# Fitting a Helical Minibinder to a DUF4936 Sheet

How does a helical protein grip a β-sheet whose face is both oily and charged? Nonpolar groups benefit from being covered, while charges pay for losing water unless they find a partner. Our target, a DUF4936 domain-containing protein from Betaproteobacteria, poses this problem, with tyrosines and methionine lying among arginines and glutamates.

Here is the target: MSTELSVPVSYYIYYRVRESAEREDAHATVRAMQAALAQRTGVRGRLLERYGEDVTWMEIYEDVRDPVAFEVALQEQTAAQNLEALIEPGSARHMERFTECA

And here is our starting binder, 91 residues long: MSLEEKVRLMSEEEVYAYINELEDIAIENGLENEKFREGVRAVFAAFGGESDAEADRIIDSVDAKEDMSLEDKADFLAFMMQGAYEKYLAQ

Folding the sequences together gives this model.
């Protein structure tokens, strides 16, 4: 399979962390998931807290060259680390995917 | 001086304030508001190297989300702008 002509995909994942979660523990959980994901896929993520707020987080994964494999790995690692338990009730992990235009 | 150039010269405090101002404009006026779009384009150009067309595509993609309120969409875009800026600072 050749991907030399494909355009890399960047992922932005946005959610609110539930108030009951201890923030250091929640942060460590997401960082552990990102570390496992990087080990599996070679894709290093960033984790940001919204400036002026600490309840809203964004995971960023840039220039992913094999998005099909990455999305499977992301879903599996998110489930393995039980990230859904961190999310505010009634909220969701919102994901946007972008490719570069030529 | 273009808006992009003005944004690039802002202090860190000014950038965060500007992103929050843009978020407020979007919440009050919608994502189609021209002042909001001009600002988002300027921020992505200054810190992300994105063209106006790319910035518009990002806004339109977020706006199309059926499971997000206007407030959440605006916050998502503000957060993306913050992400671009913080990547720029790290370089």
């Amino acid at each position: 399979m050749s991907t030399e002509l494909s355009v890399p995909v960047s992922y932005y994942i946005y959610y609110r962390v539930r108030e009951s979660a201890e923030r250091e523990d929640a942060h460590a959980t997401v960082r552990a998931m990102q570390a496992a994901l990087a080990q599996r896929t070679g894709v290093r993520g960033r984790l940001l807290e919204r400036y002026g707020e600490d309840v809203t987080w964004m995971e960023i994964y840039e220039d992913v060259r094999d998005p099909v494999a990455f999305e499977v790995a992301l879903q599996e690692q998110t489930a393995a680390q039980n990230l859904e338990a961190l999310i505010e009730p009634g909220s969701a992990r919102h994901m946007e995917r972008f490719t570069e235009c030529a | 001086m273009s808006l992009e150039e003005k944004v690039r010269l802002m202090s860190e405090e000014e950038v965060y304030a500007y992103i929050n101002e843009l978020e407020d404009i979007a919440i009050e006026n919608g994502l189609e508001n021209e002042k909001f779009r001009e600002g988002v384009r300027a921020v992505f150009a200054a810190f992300g190297g994105e063209s106006d067309a790319e910035a518009d595509r990002i806004i339109d993609s977020v706006d199309a989300k059926e499971d997000m309120s206007l407030e959440d969409k605006a916050d998502f875009l503000a957060f993306m702008m913050q992400g671009a800026y913080e990547k720029y600072l790290a370089q």

The structures we look at, and the effect of every replacement, are computed predictions rather than measurements. Each variant is built on the best design so far, the incumbent, and compared with it.

## Along helix 5

We begin on the binder's helix 5. From what the model says, D72→E likely has little effect on binding. Aspartate forms a salt bridge with target R16, whereas the longer glutamate only grazes target Y14 and H94. That bridge seems dispensable here, and the starting design stays.

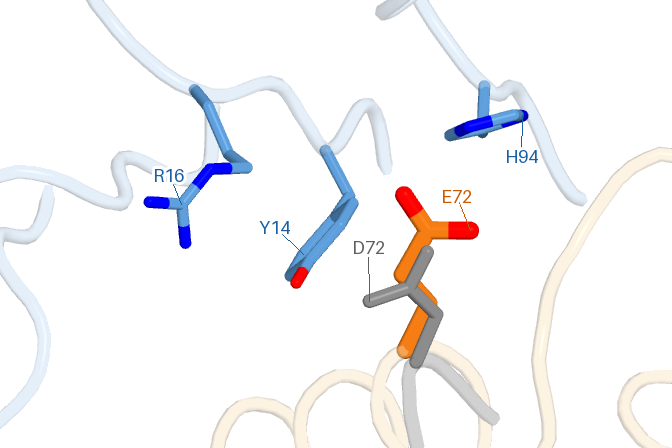
D72→E beside target Y14, R16 and H94, with the old side chain gray, the new one orange and target residues blue. Throughout, dashed lines are the polar contacts of just the one model drawn; only those that persist from model to model count as bonds in the text.

Further along the helix, the predicted verdict on A78→V is greatly improved binding. Alanine hardly reaches target R50, but valine rests against it, plausibly covering the arginine's hydrocarbon stem. Binder D72 and D75 also gain hydrogen bonds to target Y14 and T56, respectively. This becomes the incumbent.

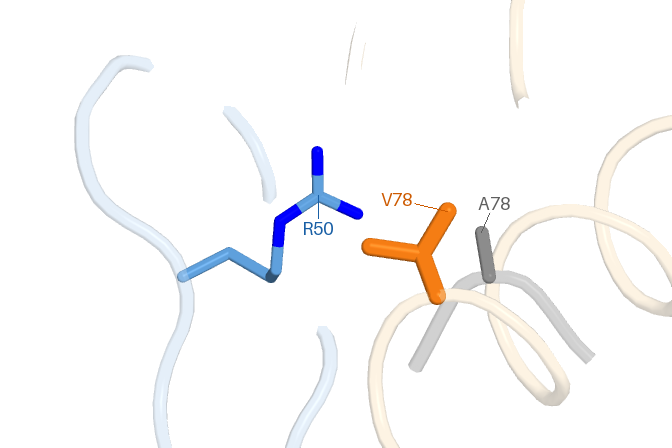
A78→V beside target R50.

## Facing the target's aromatic residues

The R57→Q + F76→Y variant, altered in helices 4 and 5, is predicted to bind far less avidly than the incumbent. Glutamine loses a faint contact with target F98. Tyrosine keeps the ring's packing against target Y12, Y14, M58 and E96, and adds hydrogen bonds to the target backbone, while contacts elsewhere disappear. We cannot divide the blame between the replacements, and neither is kept.

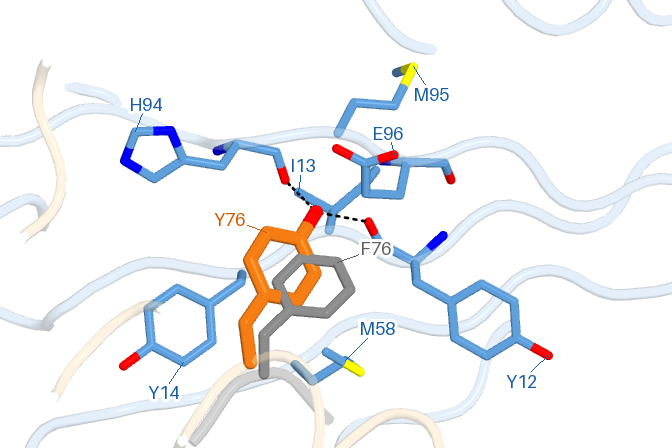
F76→Y among target Y12, I13, Y14, M58, H94, M95 and E96.

Bearing F76→V alone, the binder is expected to hold the target much less strongly. Phenylalanine spans target Y12, Y14, M58 and E96, whereas valine reaches only Y14. A small branched side chain presumably leaves this broad patch underfilled, so F76 stays.

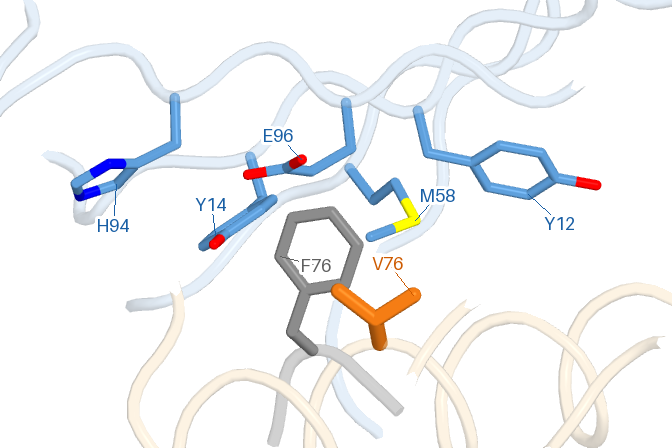
F76→V among target Y12, Y14, M58, H94 and E96.

Modelled with the target, the R57→K variant is seemingly a much weaker binder. Lysine preserves the charge and gives up only a glancing touch on target F98, so the contacts don't explain the drop. We keep arginine, and note that position 57 could have contributed to the double variant's loss.

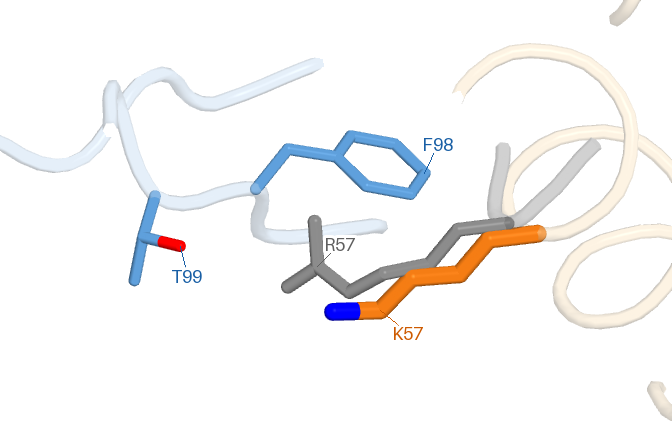
R57→K near target F98 and T99.

## Around the target's charges

On helix 2, the model says E23→I likely diminishes binding sharply. Glutamate's salt bridge with target R50 gives way to simple packing, and binder N20 loses its hydrogen bond to the same arginine. Nonpolar contact appears a poor substitute for charge pairing at this position. The incumbent stands.

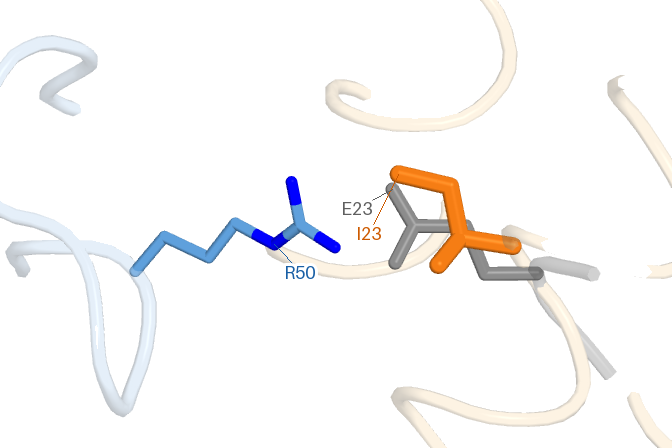
E23→I beside target R50.

For S61→D, on helix 4, the computed verdict is reduced binding. Serine hydrogen-bonds to target E96 and lies against target F98. Aspartate loses both interactions and brings a negative charge close to that glutamate. Repulsion is a reasonable explanation, despite new contacts between other binder residues and target F98. Serine stays.

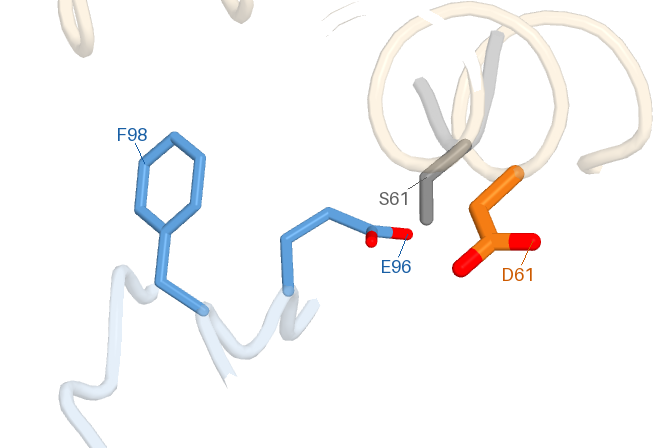
S61→D beside target E96 and F98.

Back on helix 2, the E23→V variant is predicted to bind far less avidly than the incumbent. Valine scarcely reaches target R50, and the salt bridge is gone. This time binder N20 keeps its hydrogen bond, which points to the missing carboxylate as the problem shared with isoleucine. We retain E23.

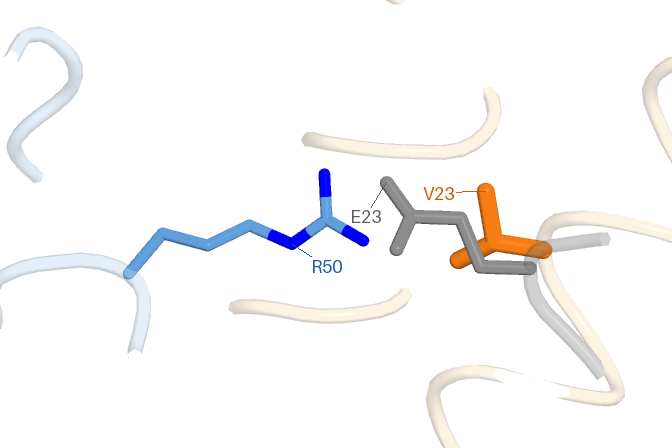
E23→V beside target R50.

## The central strands and the binder's loop

With F79→M in helix 5, the binder is expected to grip the target more strongly. Both side chains touch target Y14, L48, E49, R50, T56, W57 and M58. What changes is the neighbourhood: binder F76 now meets target H94, and binder Q82 settles against target R50 and Y51. Perhaps flexible methionine lets the helix seat more comfortably. We carry it forward.

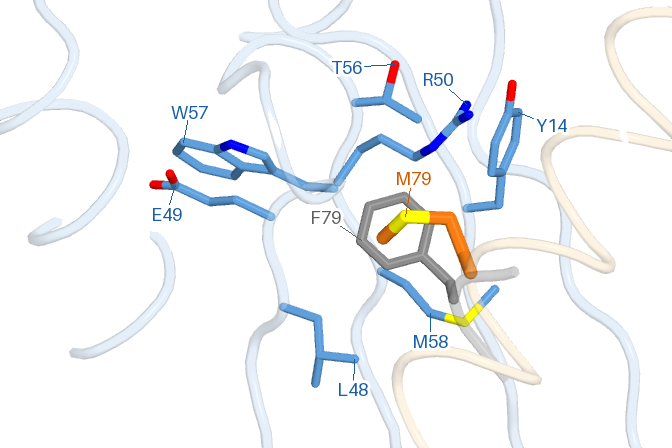
F79→M among target Y14, L48, E49, R50, T56, W57 and M58.

In the modelled complex, K65→S + Q82→L looks like a stronger binder. In the loop, serine gives up lysine's salt bridge with target E96. On helix 5, leucine loses glutamine's hydrogen bonds to the backbone of target E49 and Y51, and only brushes target L48. These losses don't explain a gain, and neither replacement can claim it alone. Both join the incumbent.

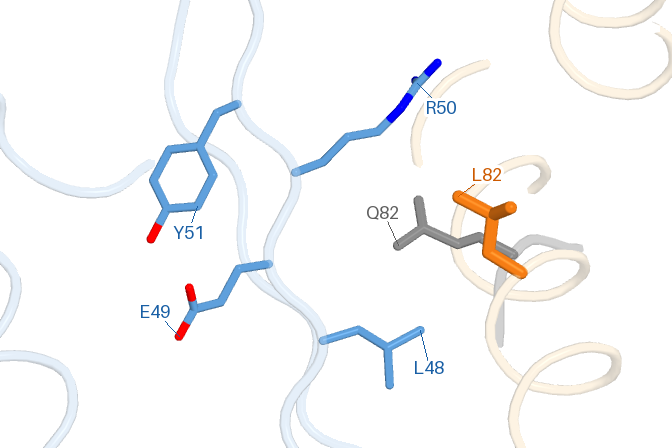
Q82→L near target L48, E49, R50 and Y51.

According to the model, the reversal M79→F likely leaves binding about the same. The ring touches the same target residues as methionine, so methionine's earlier advantage may depend on its surroundings, which now include binder S65 and L82. The incumbent keeps M79.

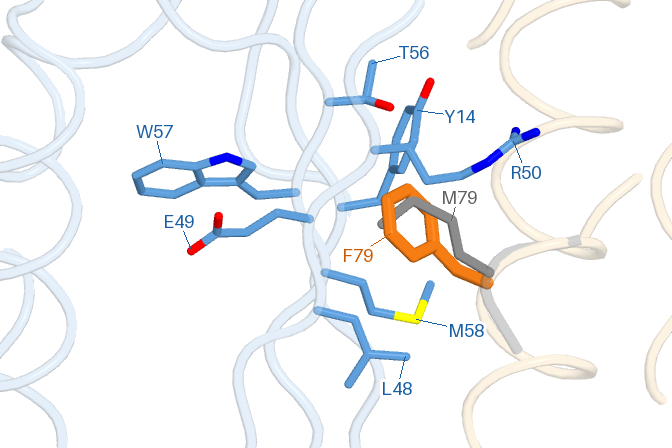
M79→F among target Y14, L48, E49, R50, T56, W57 and M58.

In the loop before helix 5, the predicted verdict on M68→A is greatly reduced binding. Methionine lies across target Y14 and H94, which alanine can hardly reach. Binder D67 also loses its hold on target H94, and binder D72 its hydrogen bond to target Y14. The long side chain may brace this corner, and it stays.

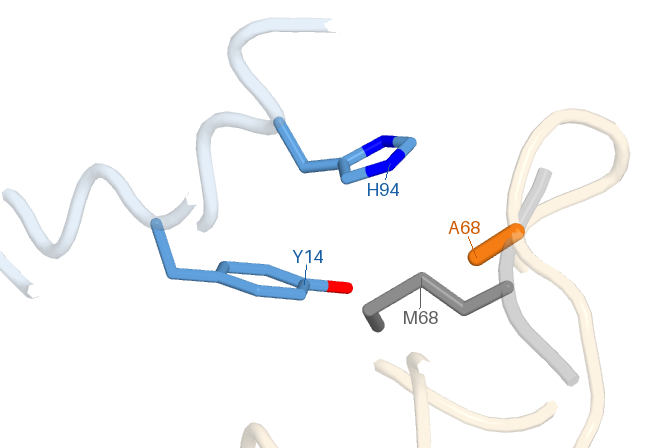
M68→A beside target Y14 and H94.

## Between the target's R50 and H94

The E23→D variant is predicted to bind about as well as the incumbent. Although shorter, aspartate preserves the salt bridge from helix 2 to target R50. Set beside isoleucine and valine, this suggests that charge matters more than exact length. E23 remains.

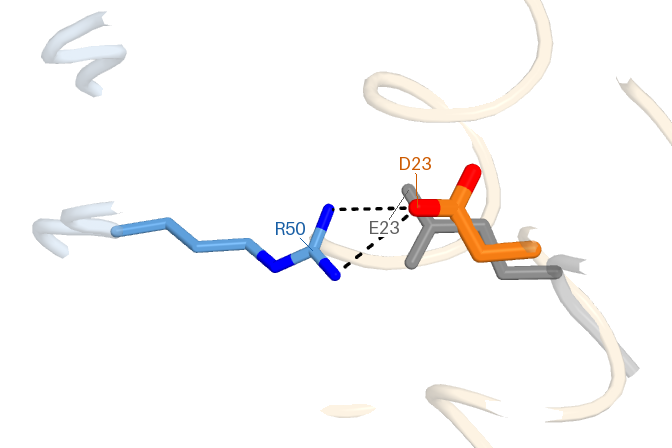
E23→D beside target R50.

Carrying D75→L on helix 5, the binder is expected to attach less strongly. Aspartate hydrogen-bonds to target Y14 and T56 and pairs with target R50, while leucine retains only packing against Y14. The cost could come from the lost polar bonds or from nonpolar bulk in a polar spot. We keep aspartate.

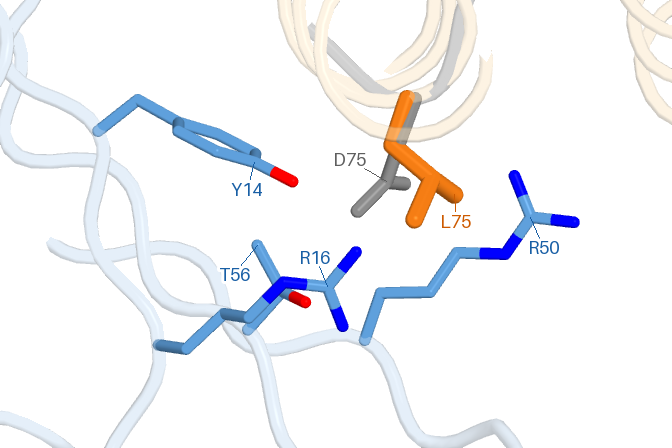
D75→L among target Y14, R16, R50 and T56.

As modelled, S65→R + V78→A is seemingly no different as a binder. The loop arginine gains a salt bridge with target E96 and a hydrogen bond to the backbone of target M95. Alanine withdraws from target R50, which binder L82 now contacts. Gains may offset losses, but we cannot separate them, and neither replacement is adopted.

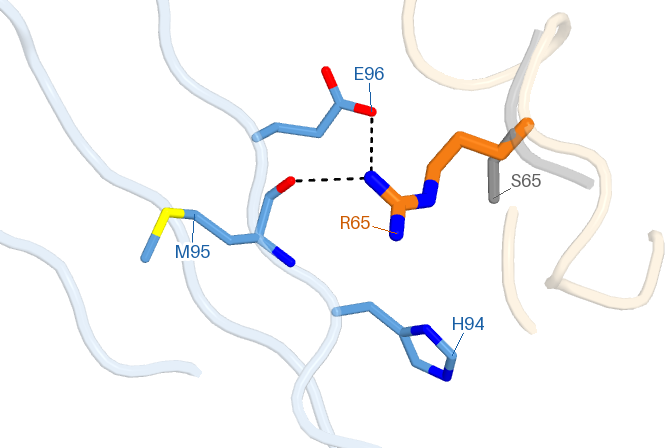
S65→R beside target H94, M95 and E96.

From what the model says, E23→L + F76→S likely weakens binding greatly. Leucine forfeits the salt bridge with target R50, serine retains only target Y14 from the ring's broad footprint, and the binder shifts on the sheet. Both losses echo earlier variants, though their shares here are unknown. The incumbent holds.

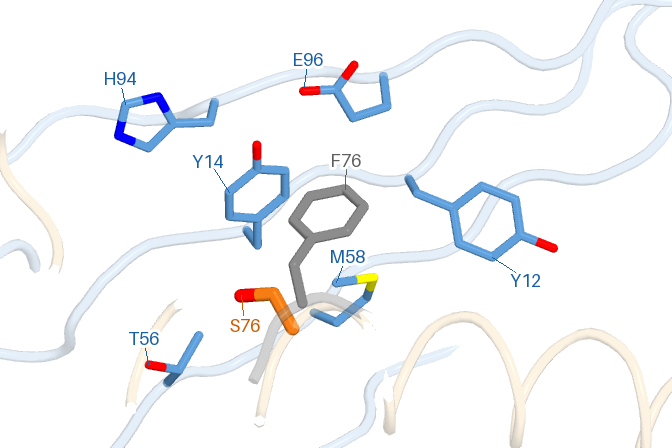
F76→S among target Y12, Y14, T56, M58, H94 and E96.

The computed verdict on D75→G is essentially unchanged binding. Glycine also loses the polar bonds to target Y14, T56 and R50, so leucine's penalty more plausibly comes from its bulk, although a new contact between binder E86 and target L48 may compensate here. Binder M68 and D72 loosen their hold on target Y14 as well, suggesting that those contacts alone don't account for the M68→A result. D75 stays.

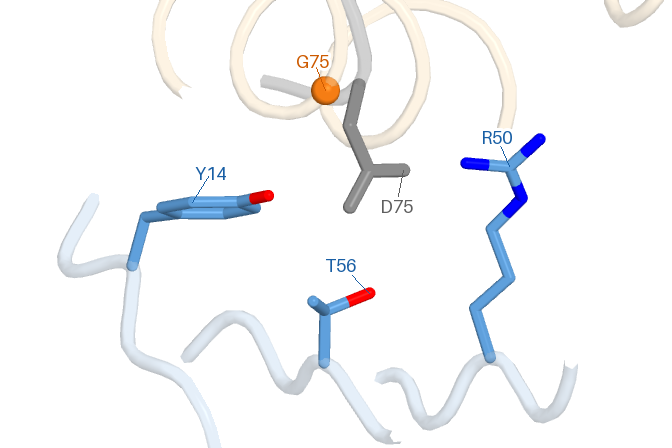
D75→G near target Y14, R50 and T56.

## The whole interface

The best design carries K65→S + A78→V + F79→M + Q82→L. It is predicted to bind far better than the starting design, and its interface is modelled with confidence.

Here is its sequence: MSLEEKVRLMSEEEVYAYINELEDIAIENGLENEKFREGVRAVFAAFGGESDAEADRIIDSVDASEDMSLEDKADFLVMMMLGAYEKYLAQ

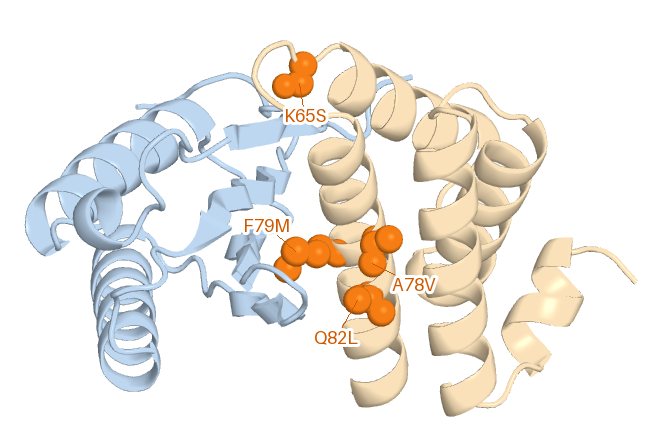
The final complex, with the target pale blue, the binder pale orange and side chains that differ from the start as orange spheres.

So what does this target want? The predictions favor a nonpolar centre on the binder: phenylalanine at 76 over target Y12, Y14 and M58, methionine or phenylalanine at 79 across the central strands, and methionine at 68 beside target H94. Around target R50, they favor an acid at binder position 23, either glutamate or aspartate, and valine at 78, although valine's advantage may depend on context.

On helix 4, they favor serine at 61 facing target E96 and, for unclear reasons, arginine at 57. Binder S65 and L82 are supported only as a pair, while position 72 accepts either acid and position 75 accepts aspartate or glycine. The predictions argue against shrinking binder residues 68 or 76, making 23 nonpolar, placing leucine at 75, or setting a negative charge at 61 beside the target's glutamate.